The starting design is a 90-residue minibinder that sits against Immunity protein 35, mostly on the target's helices.

Target sequence: MSKLVKSAAELIAMARAELKAHDSDCPDGIEITILRNEGSWEFRTSADQATIARPGYPECVAMIVQIGDHLSKQYDVKD

Starting binder sequence: SMSMEEFFDDFRPKLAAYMKLWNKLQAELRELEEEIEELQKDGGEDKEKVQELQAEGKEKLKEFIKKARKVGIGVDEFALKQEFSFLYRN

Structure prediction before any mutation:
């Protein structure tokens, strides 16, 4: 048994909970989706220009990517 | 394997280094964006210069991605291209 399986919605909810638990000042308008790749997955983010211009945006995106990298080592994603 | 708490402790100093790289990138690309906007307002026909500035910006993005990876921070390339979409417009 190498990895537990989570839905995309569960993985995204876990990432948002970690952002909140670590007192991140992420703008509200950052969408998070799952991009599947060769045997694994990663988070992909999307935001409009108003959200991109808000304080804390680049830090938040970097953190989401790194949380996703960490989670992808523990979980596979199911449909 | 690393716990989420250990992950964040490892991540924070890497984020600081990343933000220095990011701030430099943002400043340089905003200057290029302003230069492109000025060319397009004042005559709109210097497509060769606009393309040259866009190519310069794309190289700065590639270099940033490499440097970010060296400090241990993976980059959402789709998000970067969205933020600096002026580099990809005709």
């Amino acid at each position: 048994m190498s990895k537990l399986v989570k839905s995309a919605a569960e993985l995204i909810a876990m990432a948002r909970a970690e952002l909140k638990a670590h007192d991140s000042d992420c703008p509200d308008g950052i969408e998070i989706t799952i991009l599947r790749n060769e045997g694994s997955w990663e988070f992909r983010t999307s935001a409009d220009q108003a959200t991109i211009a808000r304080p804390g945006y680049p830090e938040c995106v970097a953190m989401i990517v790194q949380i996703g990298d960490h989670l992808s080592k523990q979980y596979d994603v199911k449909d | 394997s690393m716990s989420m708490e250990e992950f964040f402790d490892d991540f924070r100093p890497k984020l600081a280094a990343y933000m220095k790289l990011w701030n430099k990138l943002q400043a340089e690309l905003r200057e290029l964006e302003e230069e492109i906007e000025e060319l397009q307002k004042d005559g709109g026909e210097d497509k060769e210069k606009v393309q040259e500035l866009q190519a310069e910006g794309k190289e700065k993005l590639k270099e940033f991605i490499k440097k970010a990876r060296k400090v241990g921070i993976g980059v959402d390339e789709f998000a970067l291209k969205q933020e600096f979409s002026f580099l990809y417009r005709n």

The binder's first helix, from Met4 to Trp22, lies along the target helix that runs from Pro58 to Leu71 and also reaches target Glu18 and His22. A binder loop carrying Ile73, Gly74 and Asp76 meets target Gln66 and Thr45, and the binder's third helix touches the target between Arg44 and Ile52. All structures here are models, and every effect on binding is a computed estimate that no experiment has tested. Each design makes one swap in the parent sequence, meaning the best binder so far.

## Methionine at 22

What happens when W22M replaces a bulky ring in the first helix with a flexible chain? The design scores above the start and becomes the parent sequence. Met22 rests on target Pro58 as the tryptophan does, and binder Gln82 gains a hydrogen bond to target Ser46. The slimmer side chain may cover the proline while letting the binder settle more comfortably.

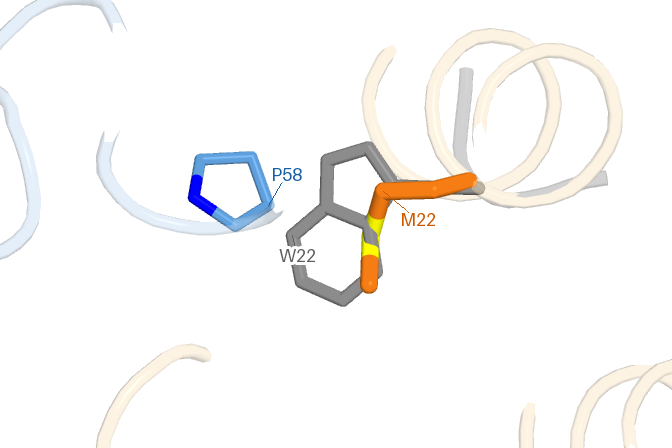
W22M beside target Pro58, with the old side chain in gray, the new one in orange and the target's residues in blue. In every panel, a dashed line is a polar contact in that particular model; the text counts only contacts that most of the models share.

## Glutamate at 2

Does M2E, which puts a charge near the binder's N-terminus, matter? The prediction is essentially unchanged, and the parent sequence stays. Met2 hydrogen-bonds through its backbone to target His70, whereas Glu2 keeps no lasting contact. That bond apparently contributes little.

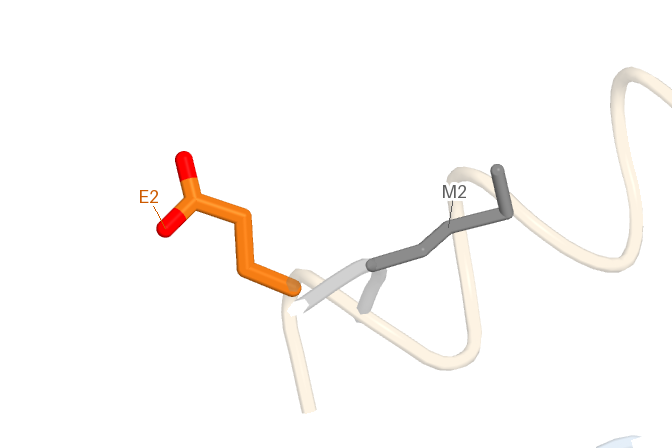
M2E, with the old binder laid onto the new pose and no target residue near enough to draw.

## Glutamine at 7

How does the first helix take F7Q, an amide in place of an aromatic ring? The predicted loss is large, and Phe7 stays. Its ring lies against target Gln66, Ile67 and His70. With glutamine the binder cannot be placed reliably, so there are no new contacts to interpret, but the result suggests that covering this patch helps anchor the helix.

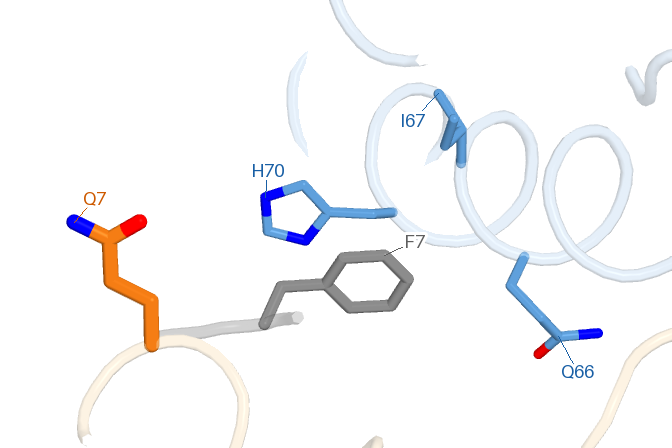
F7Q laid onto the earlier design's pose, with target Gln66, Ile67 and His70.

## Leucine at 79

What does A79L do by enlarging a side chain in the third helix? It scores far below the parent sequence and is dropped. Ala79 only grazes target Thr45, Tyr57 and Val61, and leucine merely brushes Thr45 and Val61. Meanwhile, hydrogen bonds vanish between binder Asp76 and target Thr45, and between binder Gln82 and target Ser46. The extra bulk probably disturbs how this region sits: light contact need not mean spare room.

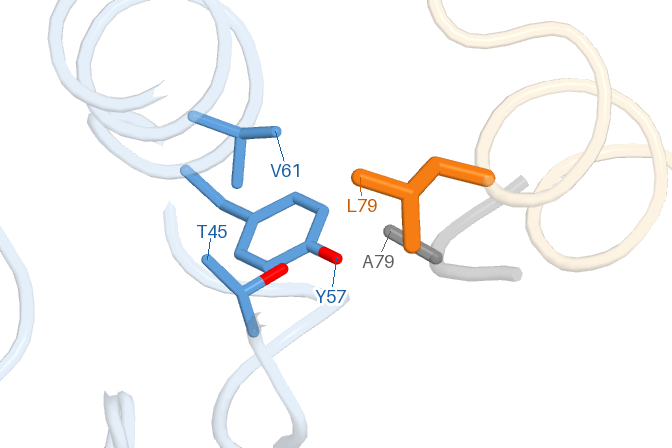
A79L with target Thr45, Tyr57 and Val61.

## Aspartate at 79

And A79D, a short acidic side chain at the same place? The calculation disfavors it, so alanine remains. Asp79 hydrogen-bonds to target Tyr57 and presses against both Tyr57 and Val61, yet binder Asp76 and Gln82 lose the same bonds as with leucine. Two chemically different swaps causing a similar disturbance point to size as the likely problem.

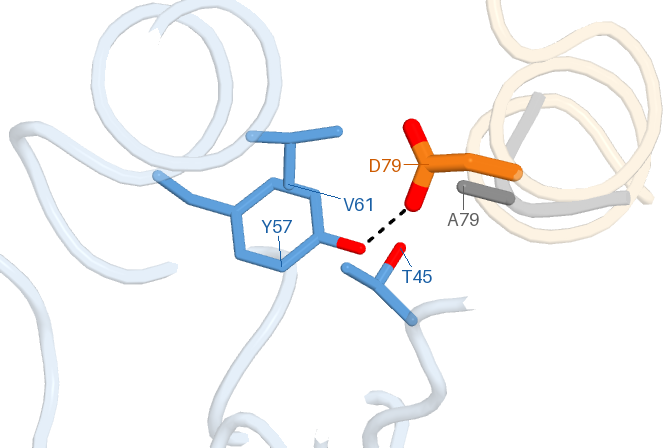
A79D with target Thr45, Tyr57 and Val61.

## Leucine at 26

Which way does Q26L, a nonpolar swap farther along the first helix, move the prediction? It is predicted to diminish binding sharply and is set aside. Gln26 skims target Pro58, while Leu26 has no stable partner on the target, and binder Gln82 loses its bond to target Ser46. These small changes do not explain so large an effect.

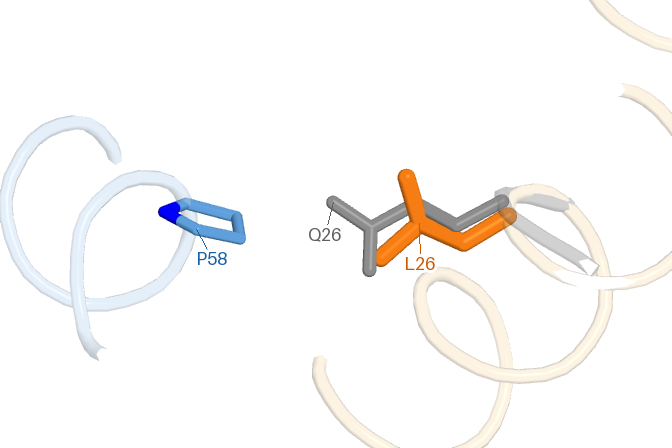
Q26L near target Pro58.

## Valine at 22

What if M22V shortens the side chain at position 22? The design scores level with the parent sequence, which keeps methionine. Valine still sits against target Pro58, so a modest nonpolar group seems sufficient to cover the proline ring.

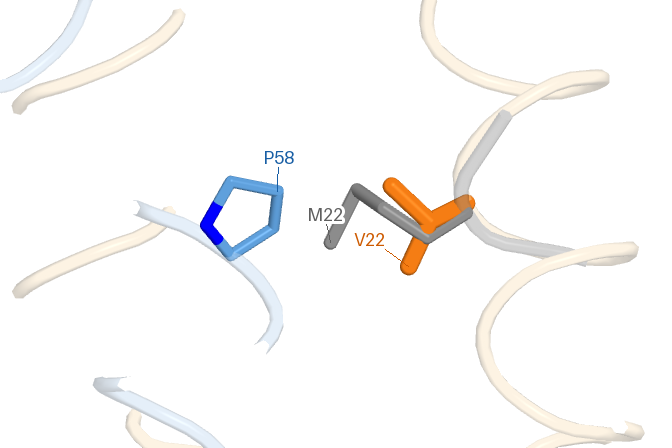
M22V beside target Pro58.

## Serine at 7

How does F7S, which introduces a small hydroxyl side chain, fare? The predicted effect is strongly negative, and the swap is discarded. The ring that covers target Gln66, Ile67 and His70 is gone, and again no dependable binding arrangement emerges. Polar replacements of two sizes now suggest that this site needs a broad nonpolar surface.

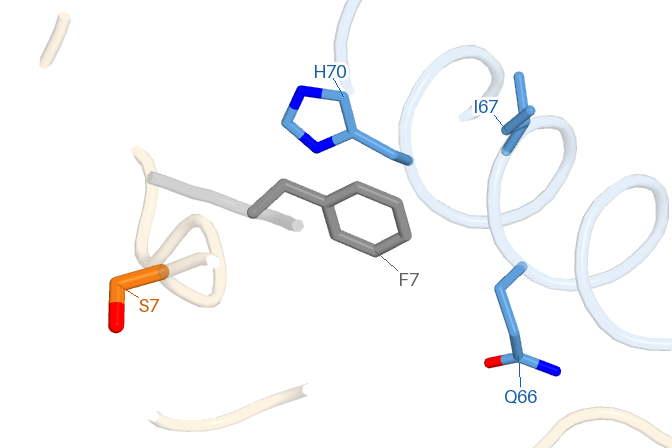
F7S laid onto the earlier design's pose, with target Gln66, Ile67 and His70.

## Methionine at 8

What should we expect from F8M at the neighboring phenylalanine? The calculation finds little difference, and Phe8 is retained. In the parent sequence it touches target His22, Met63 and Ile67. Met8 keeps His22 and Ile67, while binder Phe7 loses its own contact with Ile67. A flexible nonpolar chain appears able to stand in for this ring.

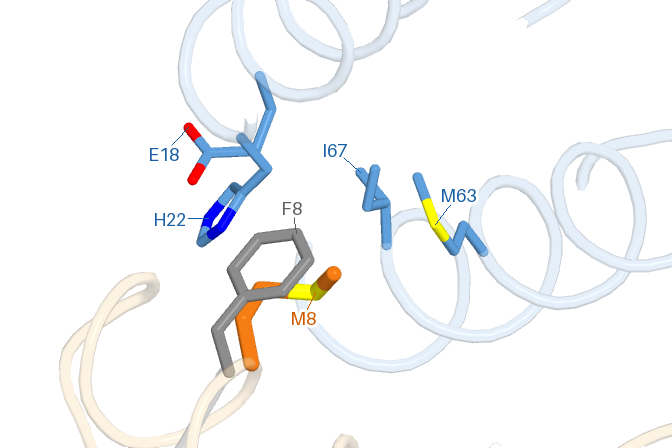
F8M among target Glu18, His22, Met63 and Ile67.

## Aspartate at 22

What comes of M22D, which gives position 22 a negative charge? The result is a predicted loss, so Met22 stays. Aspartate still meets target Pro58, and the likely difference is chemical. A proline ring offers a carboxylate no hydrogen bond to repay the loss of surrounding water, a cost that methionine and valine largely avoid.

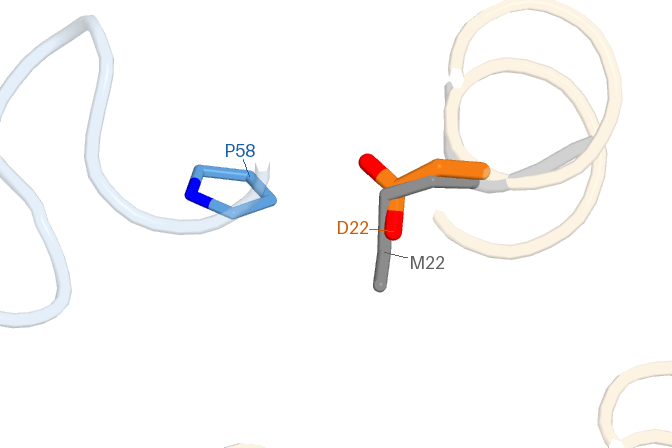
M22D beside target Pro58.

## Methionine at 76

How does the binder's loop respond to D76M? The predicted effect is neutral, and the parent sequence keeps Asp76. Aspartate hydrogen-bonds to both the backbone and side chain of target Thr45, whereas methionine lies against target Arg44, Thr45 and Val65. The added packing may make up for whatever those bonds provide.

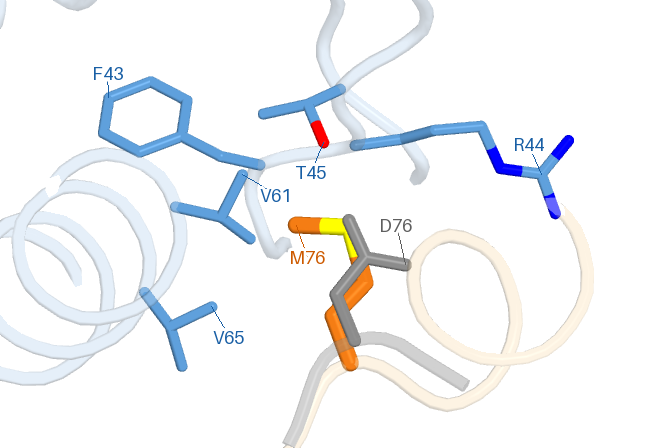
D76M with target Phe43, Arg44, Thr45, Val61 and Val65.

## Leucine at 8

Where does F8L, with its branched side chain, land? It scores about even with the parent sequence and is not adopted. Leu8 keeps target His22 and Met63 but lets go of Ile67. Other contacts shuffle: binder Met4 gains target Ile67 and a backbone hydrogen bond to His70, and binder Phe11 reaches target Ala62, while binder Phe7 and Ile73 lose target Ile67 and Gln66, respectively. The gains and losses seem to cancel.

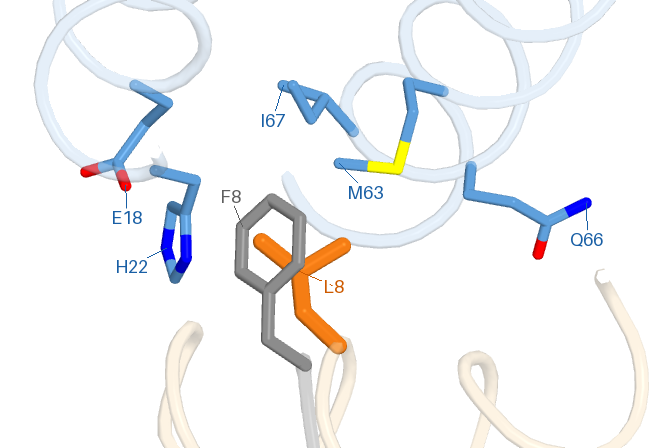
F8L among target Glu18, His22, Met63, Gln66 and Ile67.

## Lysine at 74

What follows when G74K gives a loop glycine a long, positively charged side chain? The swap is predicted to boost binding and joins W22M in the parent sequence. Lys74 preserves the backbone hydrogen bond to target Gln66, adds contacts with target Glu42, Val65 and Asp69, and forms a salt bridge to Glu42. Binder Asp76 also reaches Val65. Lysine plausibly suits this spot because its hydrocarbon stem can cover valine while its tip sits among acidic groups.

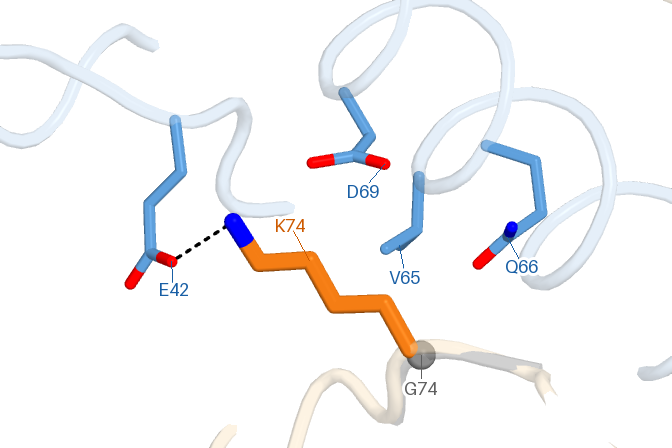
G74K with target Glu42, Val65, Gln66 and Asp69.

## Leucine at 11

What about F11L, which trades another ring in the first helix for leucine? This brings a predicted gain, making the parent sequence W22M+G74K+F11L. Phe11 touches target Met63 and Gln66, and Leu11 keeps only Gln66. Binder Leu15 now reaches Met63, while binder Lys74 loses its packing against target Glu42. The smaller residue may let the helix fit better, although the contacts alone do not settle the reason.

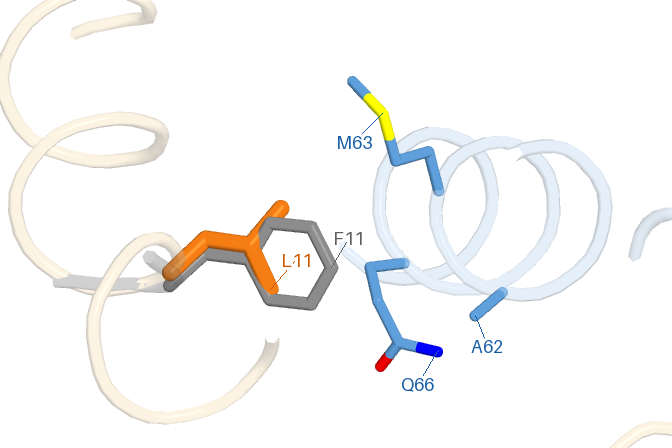
F11L with target Ala62, Met63 and Gln66.

## Arginine at 26

Does Q26R, adding length and positive charge, shift the balance? The prediction hardly moves, and Gln26 stays. Where glutamine only skims target Pro58, arginine leans on it and hydrogen-bonds to the backbone of target Ile52. Binder Gln82 gains packing with target Ser46 but loses Ile52, and binder Glu83 loses target Tyr57. The new contacts may simply displace others of similar worth.

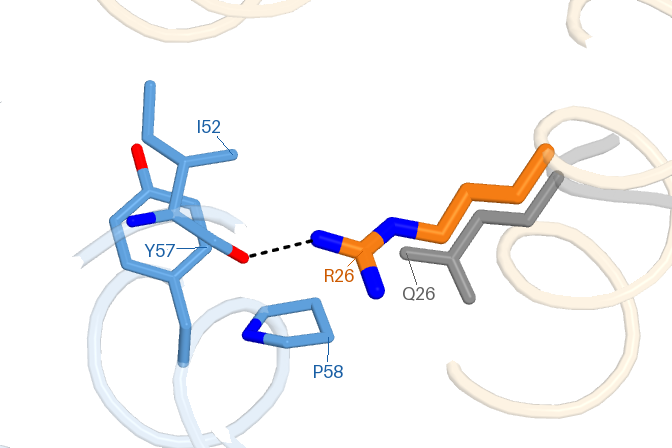
Q26R with target Ile52, Tyr57 and Pro58.

## Methionine at 26

And the unbranched, nonpolar Q26M? It scores on a par with the parent sequence, which is kept. Met26 grazes target Pro58 much as glutamine does. The hydrogen bonds from binder Asp76 to target Thr45 and from binder Gln82 to target Ser46 disappear at no evident cost, a warning against blaming the earlier losses at positions 26 and 79 on those bonds alone.

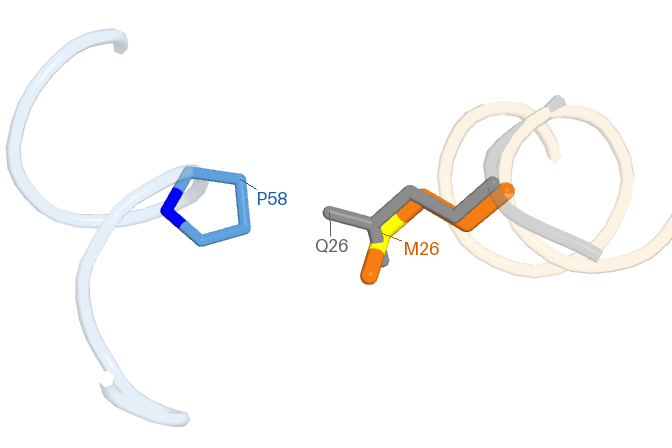
Q26M near target Pro58.

## Tyrosine at 15

What does L15Y do by placing a phenol ring in the first helix? The calculation strongly disfavors it, and Leu15 remains. Leucine contacts target Glu59 and Met63. Tyrosine keeps both, adds target Ala62 and hydrogen-bonds to the Glu59 backbone, and binder Leu11 picks up Met63. However, binder Phe8 loses target Glu18, and binder Met19 loses target Pro58. The ring may act as a wedge, gaining contacts locally while spoiling the fit on either side.

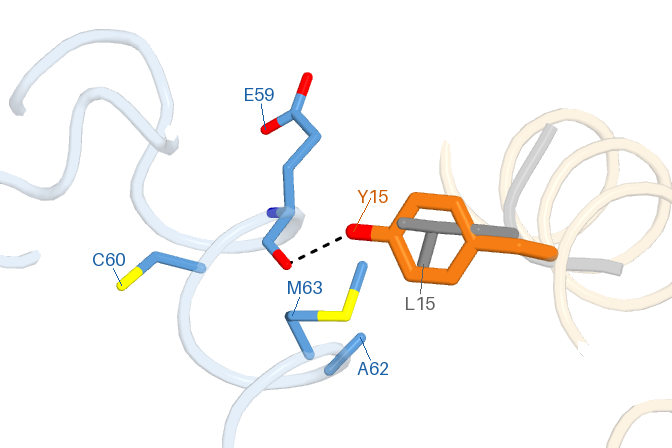
L15Y with target Glu59, Cys60, Ala62 and Met63.

## Isoleucine at 4

How does M4I play out at the start of the first helix? Predicted binding is about the same, so the parent sequence stands. Met4 touches target Glu18 and His70, whereas Ile4 keeps only Glu18, and binder Met2 loses its backbone bond to His70. As with M2E, this end of the binder appears forgiving.

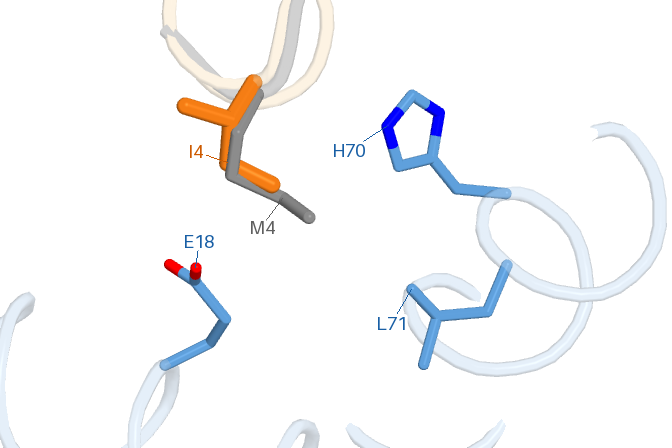
M4I with target Glu18, His70 and Leu71.

## What the target wants

The best design overall is W22M+G74K+F11L, which scores far above the start and has a confidently modeled interface.

Final binder sequence: SMSMEEFFDDLRPKLAAYMKLMNKLQAELRELEEEIEELQKDGGEDKEKVQELQAEGKEKLKEFIKKARKVGIKVDEFALKQEFSFLYRN

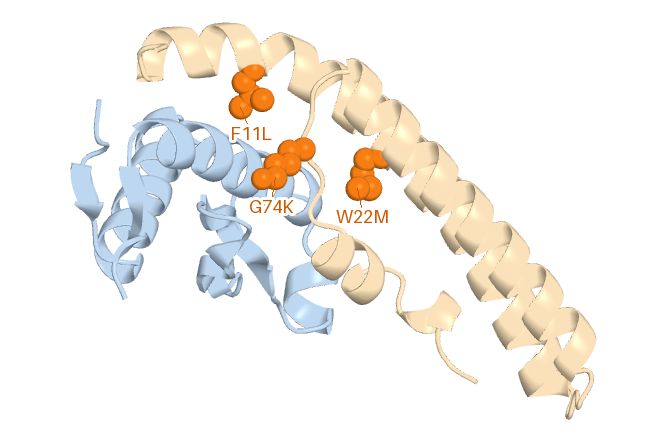
The whole final complex, with the target in pale blue, the binder in pale orange and the side chains changed by W22M+G74K+F11L as orange spheres.

The predictions favor a binder whose first helix presents a nonpolar face of well-matched sizes. Phe7 appears to be an anchor over target Gln66, Ile67 and His70, while binder position 8 accepts phenylalanine, methionine or leucine. Leucine is preferred to the aromatic residue tested at each of positions 11 and 15. At position 22, target Pro58 is best served by a moderate nonpolar side chain such as methionine or valine.

Beyond that helix, the calculation favors binder Lys74, which in the final model forms salt bridges with target Glu42 and Asp69 and retains its backbone bond to Gln66. Binder position 76 can use either aspartate's hydrogen bonds or methionine's packing. In the third helix, Ala79 is best left small. Binder Phe78, Gln82 and Glu83 also contact the target, but no swap tests their importance.

The swaps to avoid, on these predictions, are polar residues at binder position 7, tyrosine at 15, aspartate at 22, larger side chains at 79, and leucine at 26, where glutamine, arginine and methionine fare alike. A side chain that makes more contacts does not necessarily improve predicted binding, so each one is best judged together with what happens to the rest of the interface.